# A helical minibinder against bacterial methylmalonyl-CoA epimerase

A phenylalanine on a β-strand marks this site on bacterial methylmalonyl-CoA epimerase, offering an aromatic surface amid polar and charged neighbors. The binder is a helical protein of 66 residues. All structures and binding effects described here are computed predictions, and none has been measured.

Target sequence: MFKSLDHLAIVVRNTDEALKLYRDKLGLSVLFSEVLPDQPVRLTHLDMGNTHLQLVQPLTADHPLQAWLDEHGEGLHHFCFLVDSVEETAKELPEKGMQSQDDPPRSGPNGRKAAFIDRTKTNNVLIEITSES

Starting binder sequence: NNMTEAELEALIREILQEIEEEGEDLTDDELALKVQAEVKKRAGLTYKNAVMAWRIIERLIAEANQ

In silico complex, binder last:
């Protein structure tokens, strides 16, 4: 079912300020940055050697992540597993007592599919699954 | 979909030239994001190729600032 840890997602208020910590002090390399205009967010992908750190900046005042930031501050939001197929994994989840929150799966950046698992079924931890297609 | 580094660089140089001709006043960061988005629009990008494209974009912008 799950192959590897694809990324850890951190919600930030401002990517350039966060990079002072993650890139400049901690020494992580930026792999690339992108804007997803239909969400809208800025994603910035950092190399951690064996996985990636993903900075997520909401770009509008009404973005749902603004409420999350108001409640929790900047910080870890979710982690994501790489799977062979998001669709097939999502079909397997109910027999294990879990449930995908995205039906159908979302089209993610860079040709990937993605889905969140209902956190009430996963120890209140938000888990994402992703696949290359 | 399996563009080589040389093919990506050629496309990126073309896009940079086109943006320069438009005359927009962009910071380096805004320029890098715009070029990345345009490469994705024209050629598509796997995750691996997005990493390669970003590396090329940063290099070419740095060279232009010298």
């Amino acid at each position: 079912m799950f192959k590897s840890l694809d990324h850890l997602a951190i919600v930030v208020r401002n990517t350039d300020e966060a990079l002072k910590l993650y890139r400049d002090k901690l020494g992580l390399s930026v792999l690339f940055s992108e804007v997803l205009p239909d969400q809208p967010v800025r994603l910035t992908h950092l190399d951690m050697g064996n996985t990636h750190l993903q900075l997520v900046q909401p770009l509008t005042a009404d973005h749902p992540l603004q409420a999350w930031l108001d409640e929790h501050g900047e910080g870890l939001h979710h982690f994501c597993f790489l799977v062979d197929s998001v669709e097939e994994t999502a079909k397997e989840l109910p027999e294990k007592g879990m449930q995908s929150q995205d039906d159908p799966p979302r089209s993610g950046p860079n040709g990937r599919k993605a889905a969140f698992i209902d956190r009430t079924k996963t120890n209140n931890v938000l888990i994402e699954i992703t696949s290359e297609s | 979909n399996n563009m080589t580094e040389a093919e990506l660089e050629a496309l990126i140089r073309e896009i940079l030239q086109e943006i320069e001709e438009e005359g927009e006043d962009l910071t380096d960061d805004e320029l890098a994001l715009k070029v990345q988005a345009e490469v994705k629009k024209r050629a598509g990008l796997t995750y691996k190729n997005a990493v390669m494209a970003w590396r090329i974009i940063e290099r070419l912008i740095a060279e232009a600032n010298q």

In the starting model, Y47, A50, V51 and W54 of binder helix 3 gather around that phenylalanine, target F32. From binder helix 2, L33 lies against target S33, E34 and R42, while K40 forms a salt bridge with target E34. Binder D29 pairs with target R42 but also sits near the like charge of target D16.

Every swap is made in the binder. Each mutant is built from and compared with the baseline, meaning the best design up to that point.

## Around target F32 and the N110 loop

The first mutant, V51→F in helix 3, is predicted to be strongly deleterious. The valine rests against target L31 and F32, whereas the phenylalanine mutant cannot be placed on the target with confidence. Both side chains are hydrophobic, so a likely explanation is that the ring is too large for the space between helix and strand. V51 stays.

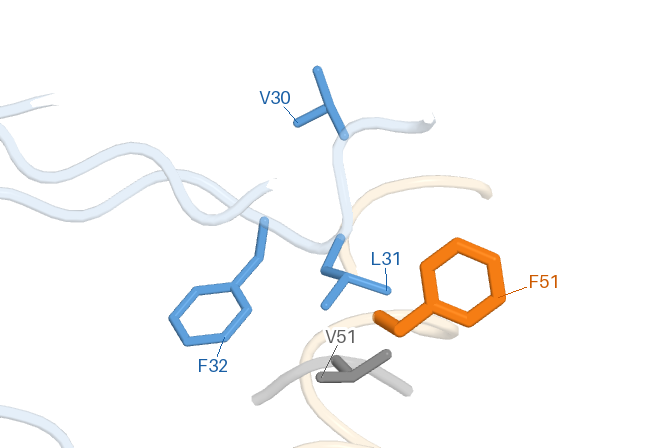
Binder V51→F beside target V30, L31 and F32, with the old side chain in gray, the new one in orange and target residues in blue. Dashes in these pictures mark polar contacts in a single prediction; the text counts only contacts that most of the models share.

Making L45→P and T46→N together, in the loop before helix 3, is predicted to be beneficial. The original residues only graze the target's loop at N110 and G111. P45 now lies against both, and N46 hydrogen-bonds to N110 through the backbone. Binder Y47 also gains contact with target R112 and gives up its packing against H45.

Proline restricts backbone motion and may hold the binder loop in a shape that suits its partner, although the gain cannot be assigned to either swap alone. Both enter the baseline.

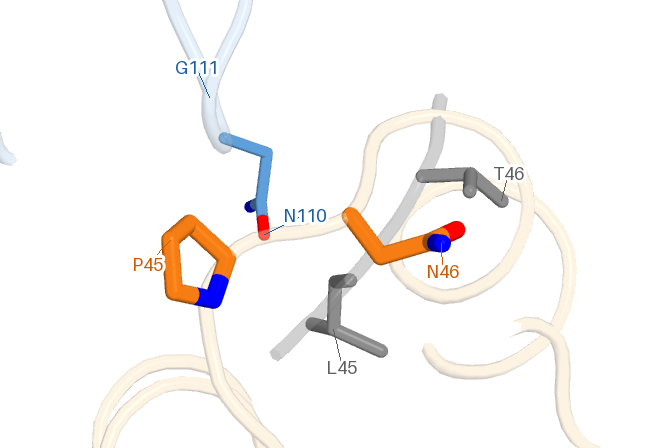
Binder L45→P and T46→N with target N110 and G111.

A strongly deleterious effect is predicted for A50→K in helix 3. In this baseline the alanine touches target N110. The lysine instead reaches F32 and forms a salt bridge with E34, while binder P45 loses its contacts with N110 and G111 and binder N46 loses a backbone hydrogen bond to N110. The long side chain may disturb the fit between the loops at a cost that the new charge pair does not repay.

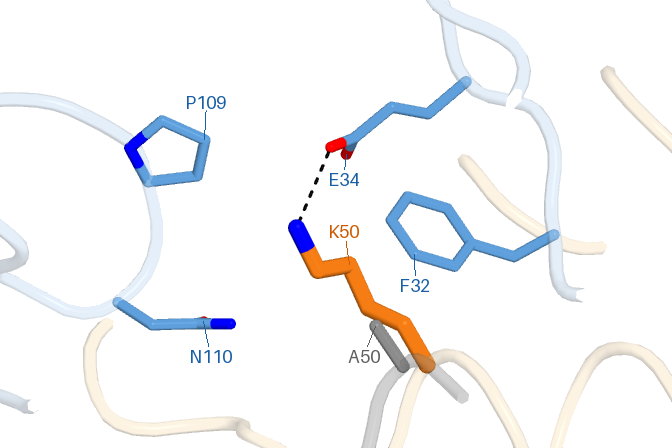
Binder A50→K with target F32, E34, P109 and N110.

The opposite charge, A50→E, is also predicted to be strongly deleterious. Here no reliable binding arrangement emerges to compare with the alanine's contact to target N110. Repulsion from target E34 could contribute, but the poor result with either charge suggests that this position has little room for a long, charged side chain. A50 is retained.

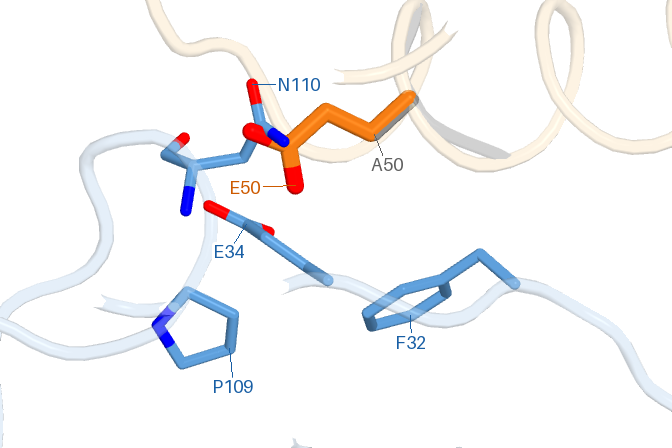
Binder A50→E, laid onto the earlier design's pose, with target F32, E34, P109 and N110.

## The start of helix 3 and the surface of helix 1

Y47→R is predicted to be beneficial. The tyrosine lies against target F32, P109 and R112, hydrogen-bonds to H45 and H52, and makes a backbone hydrogen bond with N110. The arginine forms a salt bridge with target D6, runs along H52, N110 and R112, and hydrogen-bonds to N110.

The charge pair with D6 may help offset the nearby positive charge of R112 and the loss of a backbone hydrogen bond from binder N46 to N110. R47 joins the baseline.

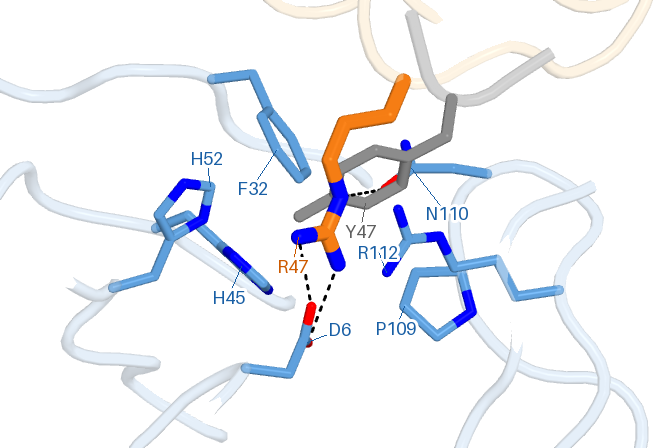
Binder Y47→R with target D6, F32, H45, H52, P109, N110 and R112.

In helix 1, the swap E21→A is predicted to be neutral. Neither glutamate nor alanine makes persistent contact with the target, consistent with a position that contributes little to the interface. The baseline keeps E21.

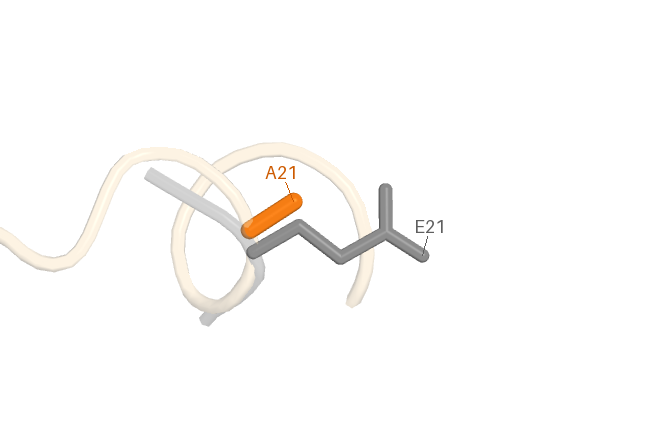
Binder E21→A, with no target residue close enough to be drawn.

## Helix 2 opposite target S33 and R42

The double mutant L33→I and Q36→N is predicted to be deleterious. Isoleucine keeps the leucine's contacts with target S33 and R42, and asparagine, like glutamine, only brushes F32 and S33. Farther away, binder R47 trades its hydrogen bond with target N110 for one with H52.

These small differences do not explain the result. Isoleucine's branching near the backbone could fit the helix less well, but the two swaps are not separated here, and neither is kept.

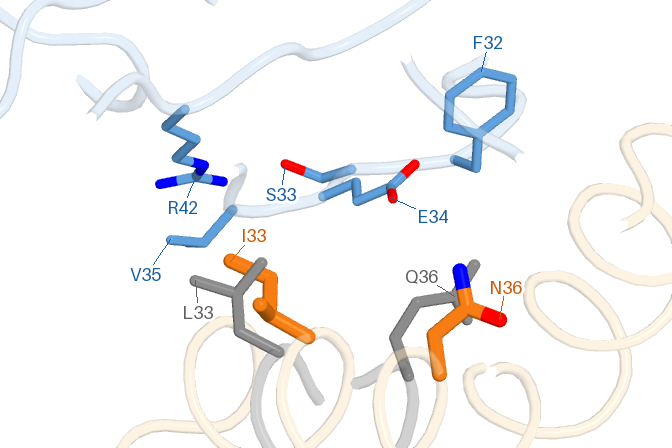
Binder L33→I and Q36→N with target F32, S33, E34, V35 and R42.

For D29→T, the predicted effect is beneficial. In the current baseline, the aspartate sits near target D16 without the salt bridge to R42 seen in the starting model. Threonine makes only light contact with either residue. The gain therefore probably comes from removing repulsion between neighboring negative charges, and T29 is carried forward.

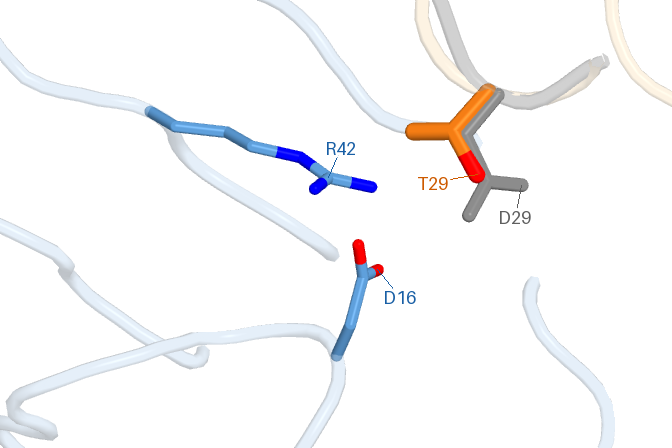
Binder D29→T with target D16 and R42.

L33→Y is predicted to be deleterious. In the updated baseline, the leucine spans target S33, E34, V35 and R42. Tyrosine keeps S33 and R42 and hydrogen-bonds to D16, but loses E34 and V35.

Other binder residues adjust as well. Q36 meets target F32 and hydrogen-bonds to the S33 backbone, K40 leans against E34, and V51 loses contact with F32. The ring may shift the binder enough that the new hydrogen bonds do not make up for the lost packing.

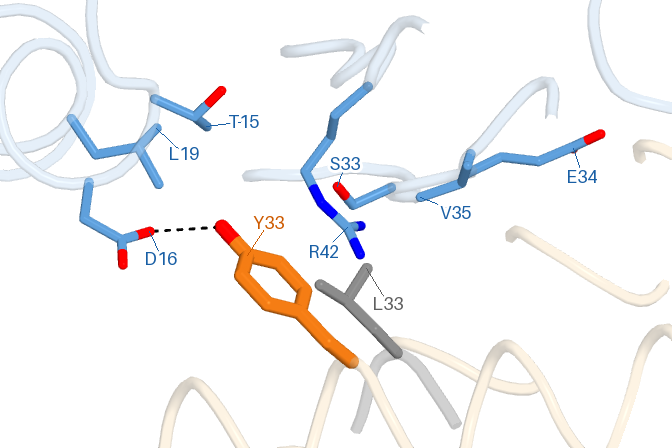
Binder L33→Y with target T15, D16, L19, S33, E34, V35 and R42.

Trimming the same side chain with L33→A is predicted to be strongly deleterious. The modelled complex becomes too uncertain for new contacts to be assigned. A methyl group presumably cannot cover the surface from target S33 to V35 and R42, which suggests that the leucine is an anchor for helix 2.

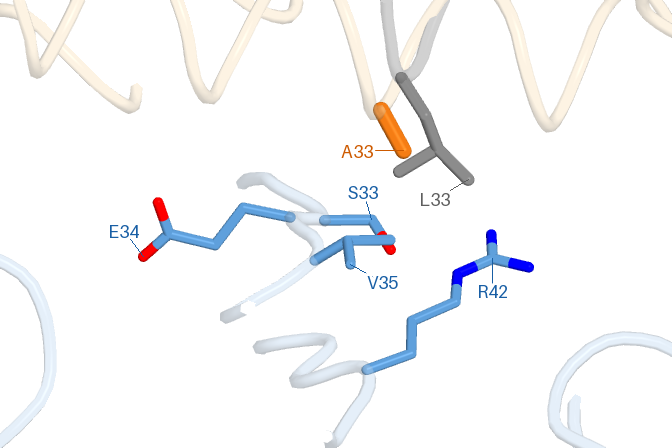
Binder L33→A with target S33, E34, V35 and R42.

The combination of L33→I and A50→K has a deleterious predicted effect. Isoleucine still touches target S33, V35 and R42 but loses E34. At position 50, where alanine now contacts target F32, lysine keeps that contact and adds packing and a salt bridge with E34, along with a hydrogen bond to N110.

Again, extra polar contacts from K50 come without an overall gain. The penalty is milder than for A50→K alone, but the baseline has changed since then, so this does not show that isoleucine compensates. Neither swap is adopted.

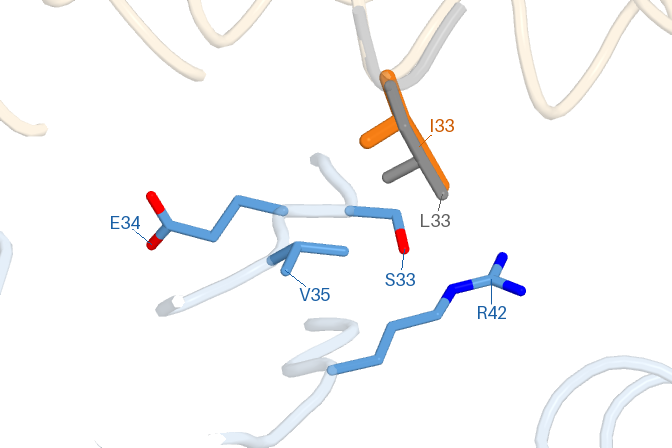
Binder L33→I with target S33, E34, V35 and R42.

L33→N is likewise predicted to be deleterious. Of the leucine's partners, asparagine retains only target V35, although binder K40 gains packing against E34 and binder R47 against F32. Asparagine branches as leucine does, but its smaller, polar end is probably a poor match for the nonpolar portions of these target residues. L33 remains in place.

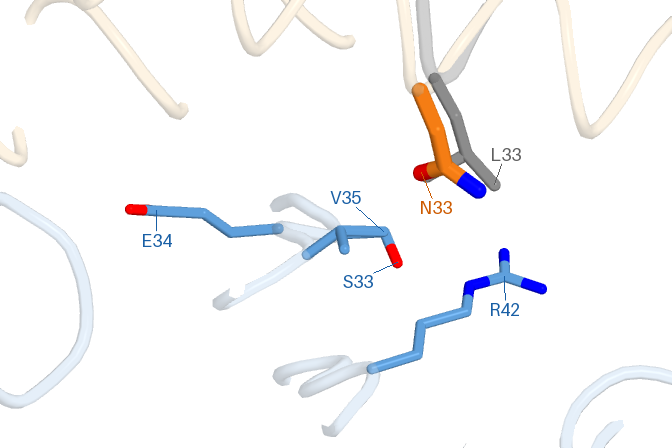
Binder L33→N with target S33, E34, V35 and R42.

## Between target D6, R112 and N110

Reversing the charge with R47→E is predicted to be neutral. The arginine's salt bridge to target D6 gives way to one between glutamate and target R112, and the new side chain touches F32 and N110. Elsewhere, binder T29 gains a hydrogen bond to target D16, while binder V51 loses contact with F32. With both an acid and a base within reach, position 47 apparently finds a partner for either charge. The baseline keeps R47.

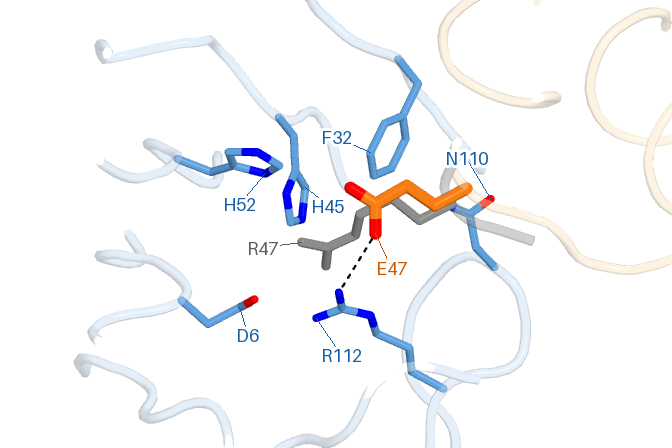
Binder R47→E with target D6, F32, H45, H52, N110 and R112.

Together, L33→Y and R47→D are predicted to be strongly deleterious. This mutant has no dependable placement on the target, so the fate of the leucine and arginine contacts cannot be traced. The penalty exceeds that of L33→Y alone, suggesting that aspartate adds to it. Being shorter than glutamate, it may reach target R112 less easily, but R47→D is not tested by itself.

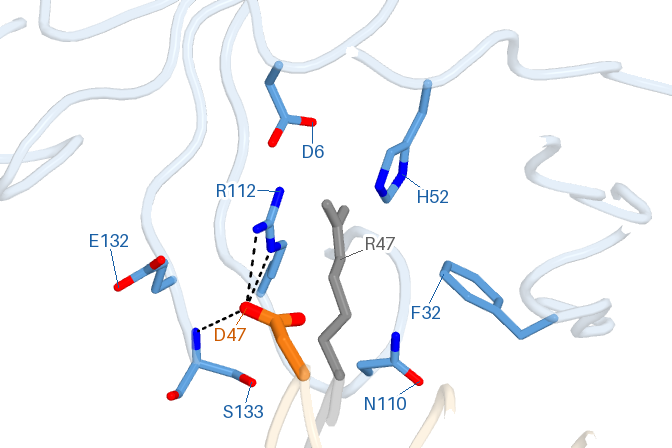
Binder R47→D with target D6, F32, H52, N110, R112, E132 and S133.

The loop swap N46→V makes no appreciable difference and is predicted to be neutral. In this baseline, asparagine and valine each only skim target N110. The earlier hydrogen bonds from position 46 used its backbone, which also fits a small role for the side chain. N46 is kept.

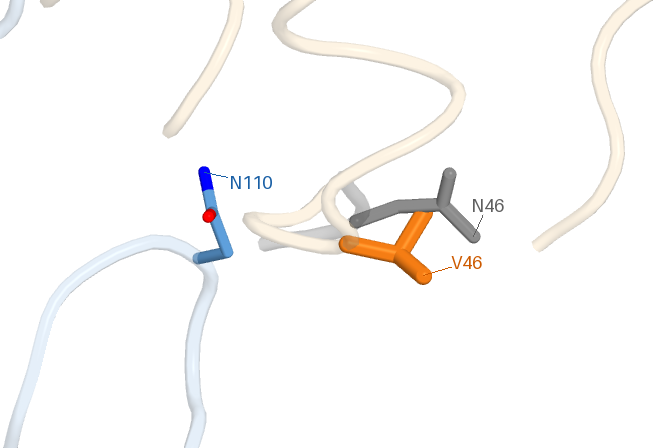
Binder N46→V with target N110.

Restoring the original residue with R47→Y is predicted to be neutral. Tyrosine gives up the salt bridge to target D6, but lies against F32, H52, P109 and R112 and hydrogen-bonds to H45 and H52. Binder N46 recovers backbone hydrogen bonding with target N110, which binder K40 now touches too.

The earlier advantage of arginine thus does not reappear once T29 is present, and the contacts do not show why. The two side chains seem to offer comparable ways of filling this region. R47 stays in the baseline.

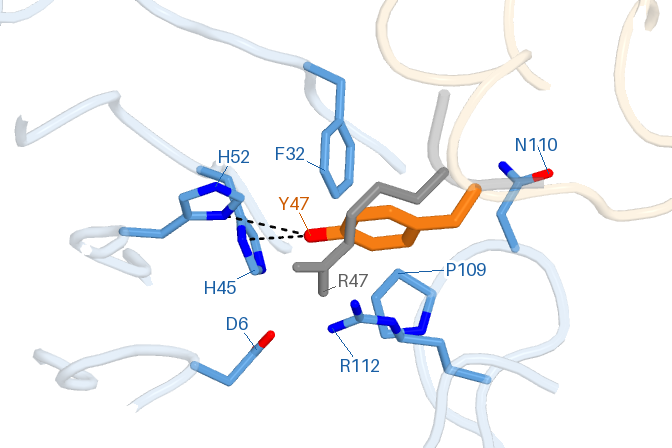
Binder R47→Y with target D6, F32, H45, H52, P109, N110 and R112.

## The interface as a whole

The best design overall carries D29→T, L45→P, T46→N and Y47→R. It is predicted to be a large improvement on the starting binder, and its interface is modelled with confidence.

Final binder sequence: NNMTEAELEALIREILQEIEEEGEDLTDTELALKVQAEVKKRAGPNRKNAVMAWRIIERLIAEANQ

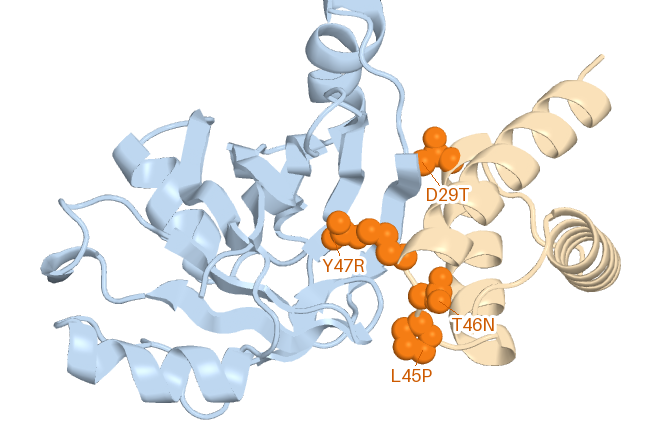
The final complex, with the target in pale blue, the binder in pale orange and the side chains that differ from the start as orange spheres.

The predictions favor a closely fitted hydrophobic surface over the target strand around F32. On the binder, this means a small residue at position 50, a compact one at 51 and leucine at 33, spanning target S33 to V35 and R42. Binder W54 covers target V30 to S33 and binder K40 pairs with target E34, although neither is tested by a swap.

Around this core, the models favor an uncharged residue at binder position 29, near target D16, and a binder loop that brings P45 against target N110 and G111. Position 46 tolerates asparagine or valine. Position 47 accepts arginine, glutamate or tyrosine, each long enough to find its own partners among target D6, H45, H52 and R112.

The changes to avoid, according to these predictions, are a bulky ring at binder position 51, a long charged residue at 50, an aspartate at 29, and a smaller, polar or aromatic replacement for L33. At this site, an added salt bridge or hydrogen bond is not expected to pay for disturbed packing.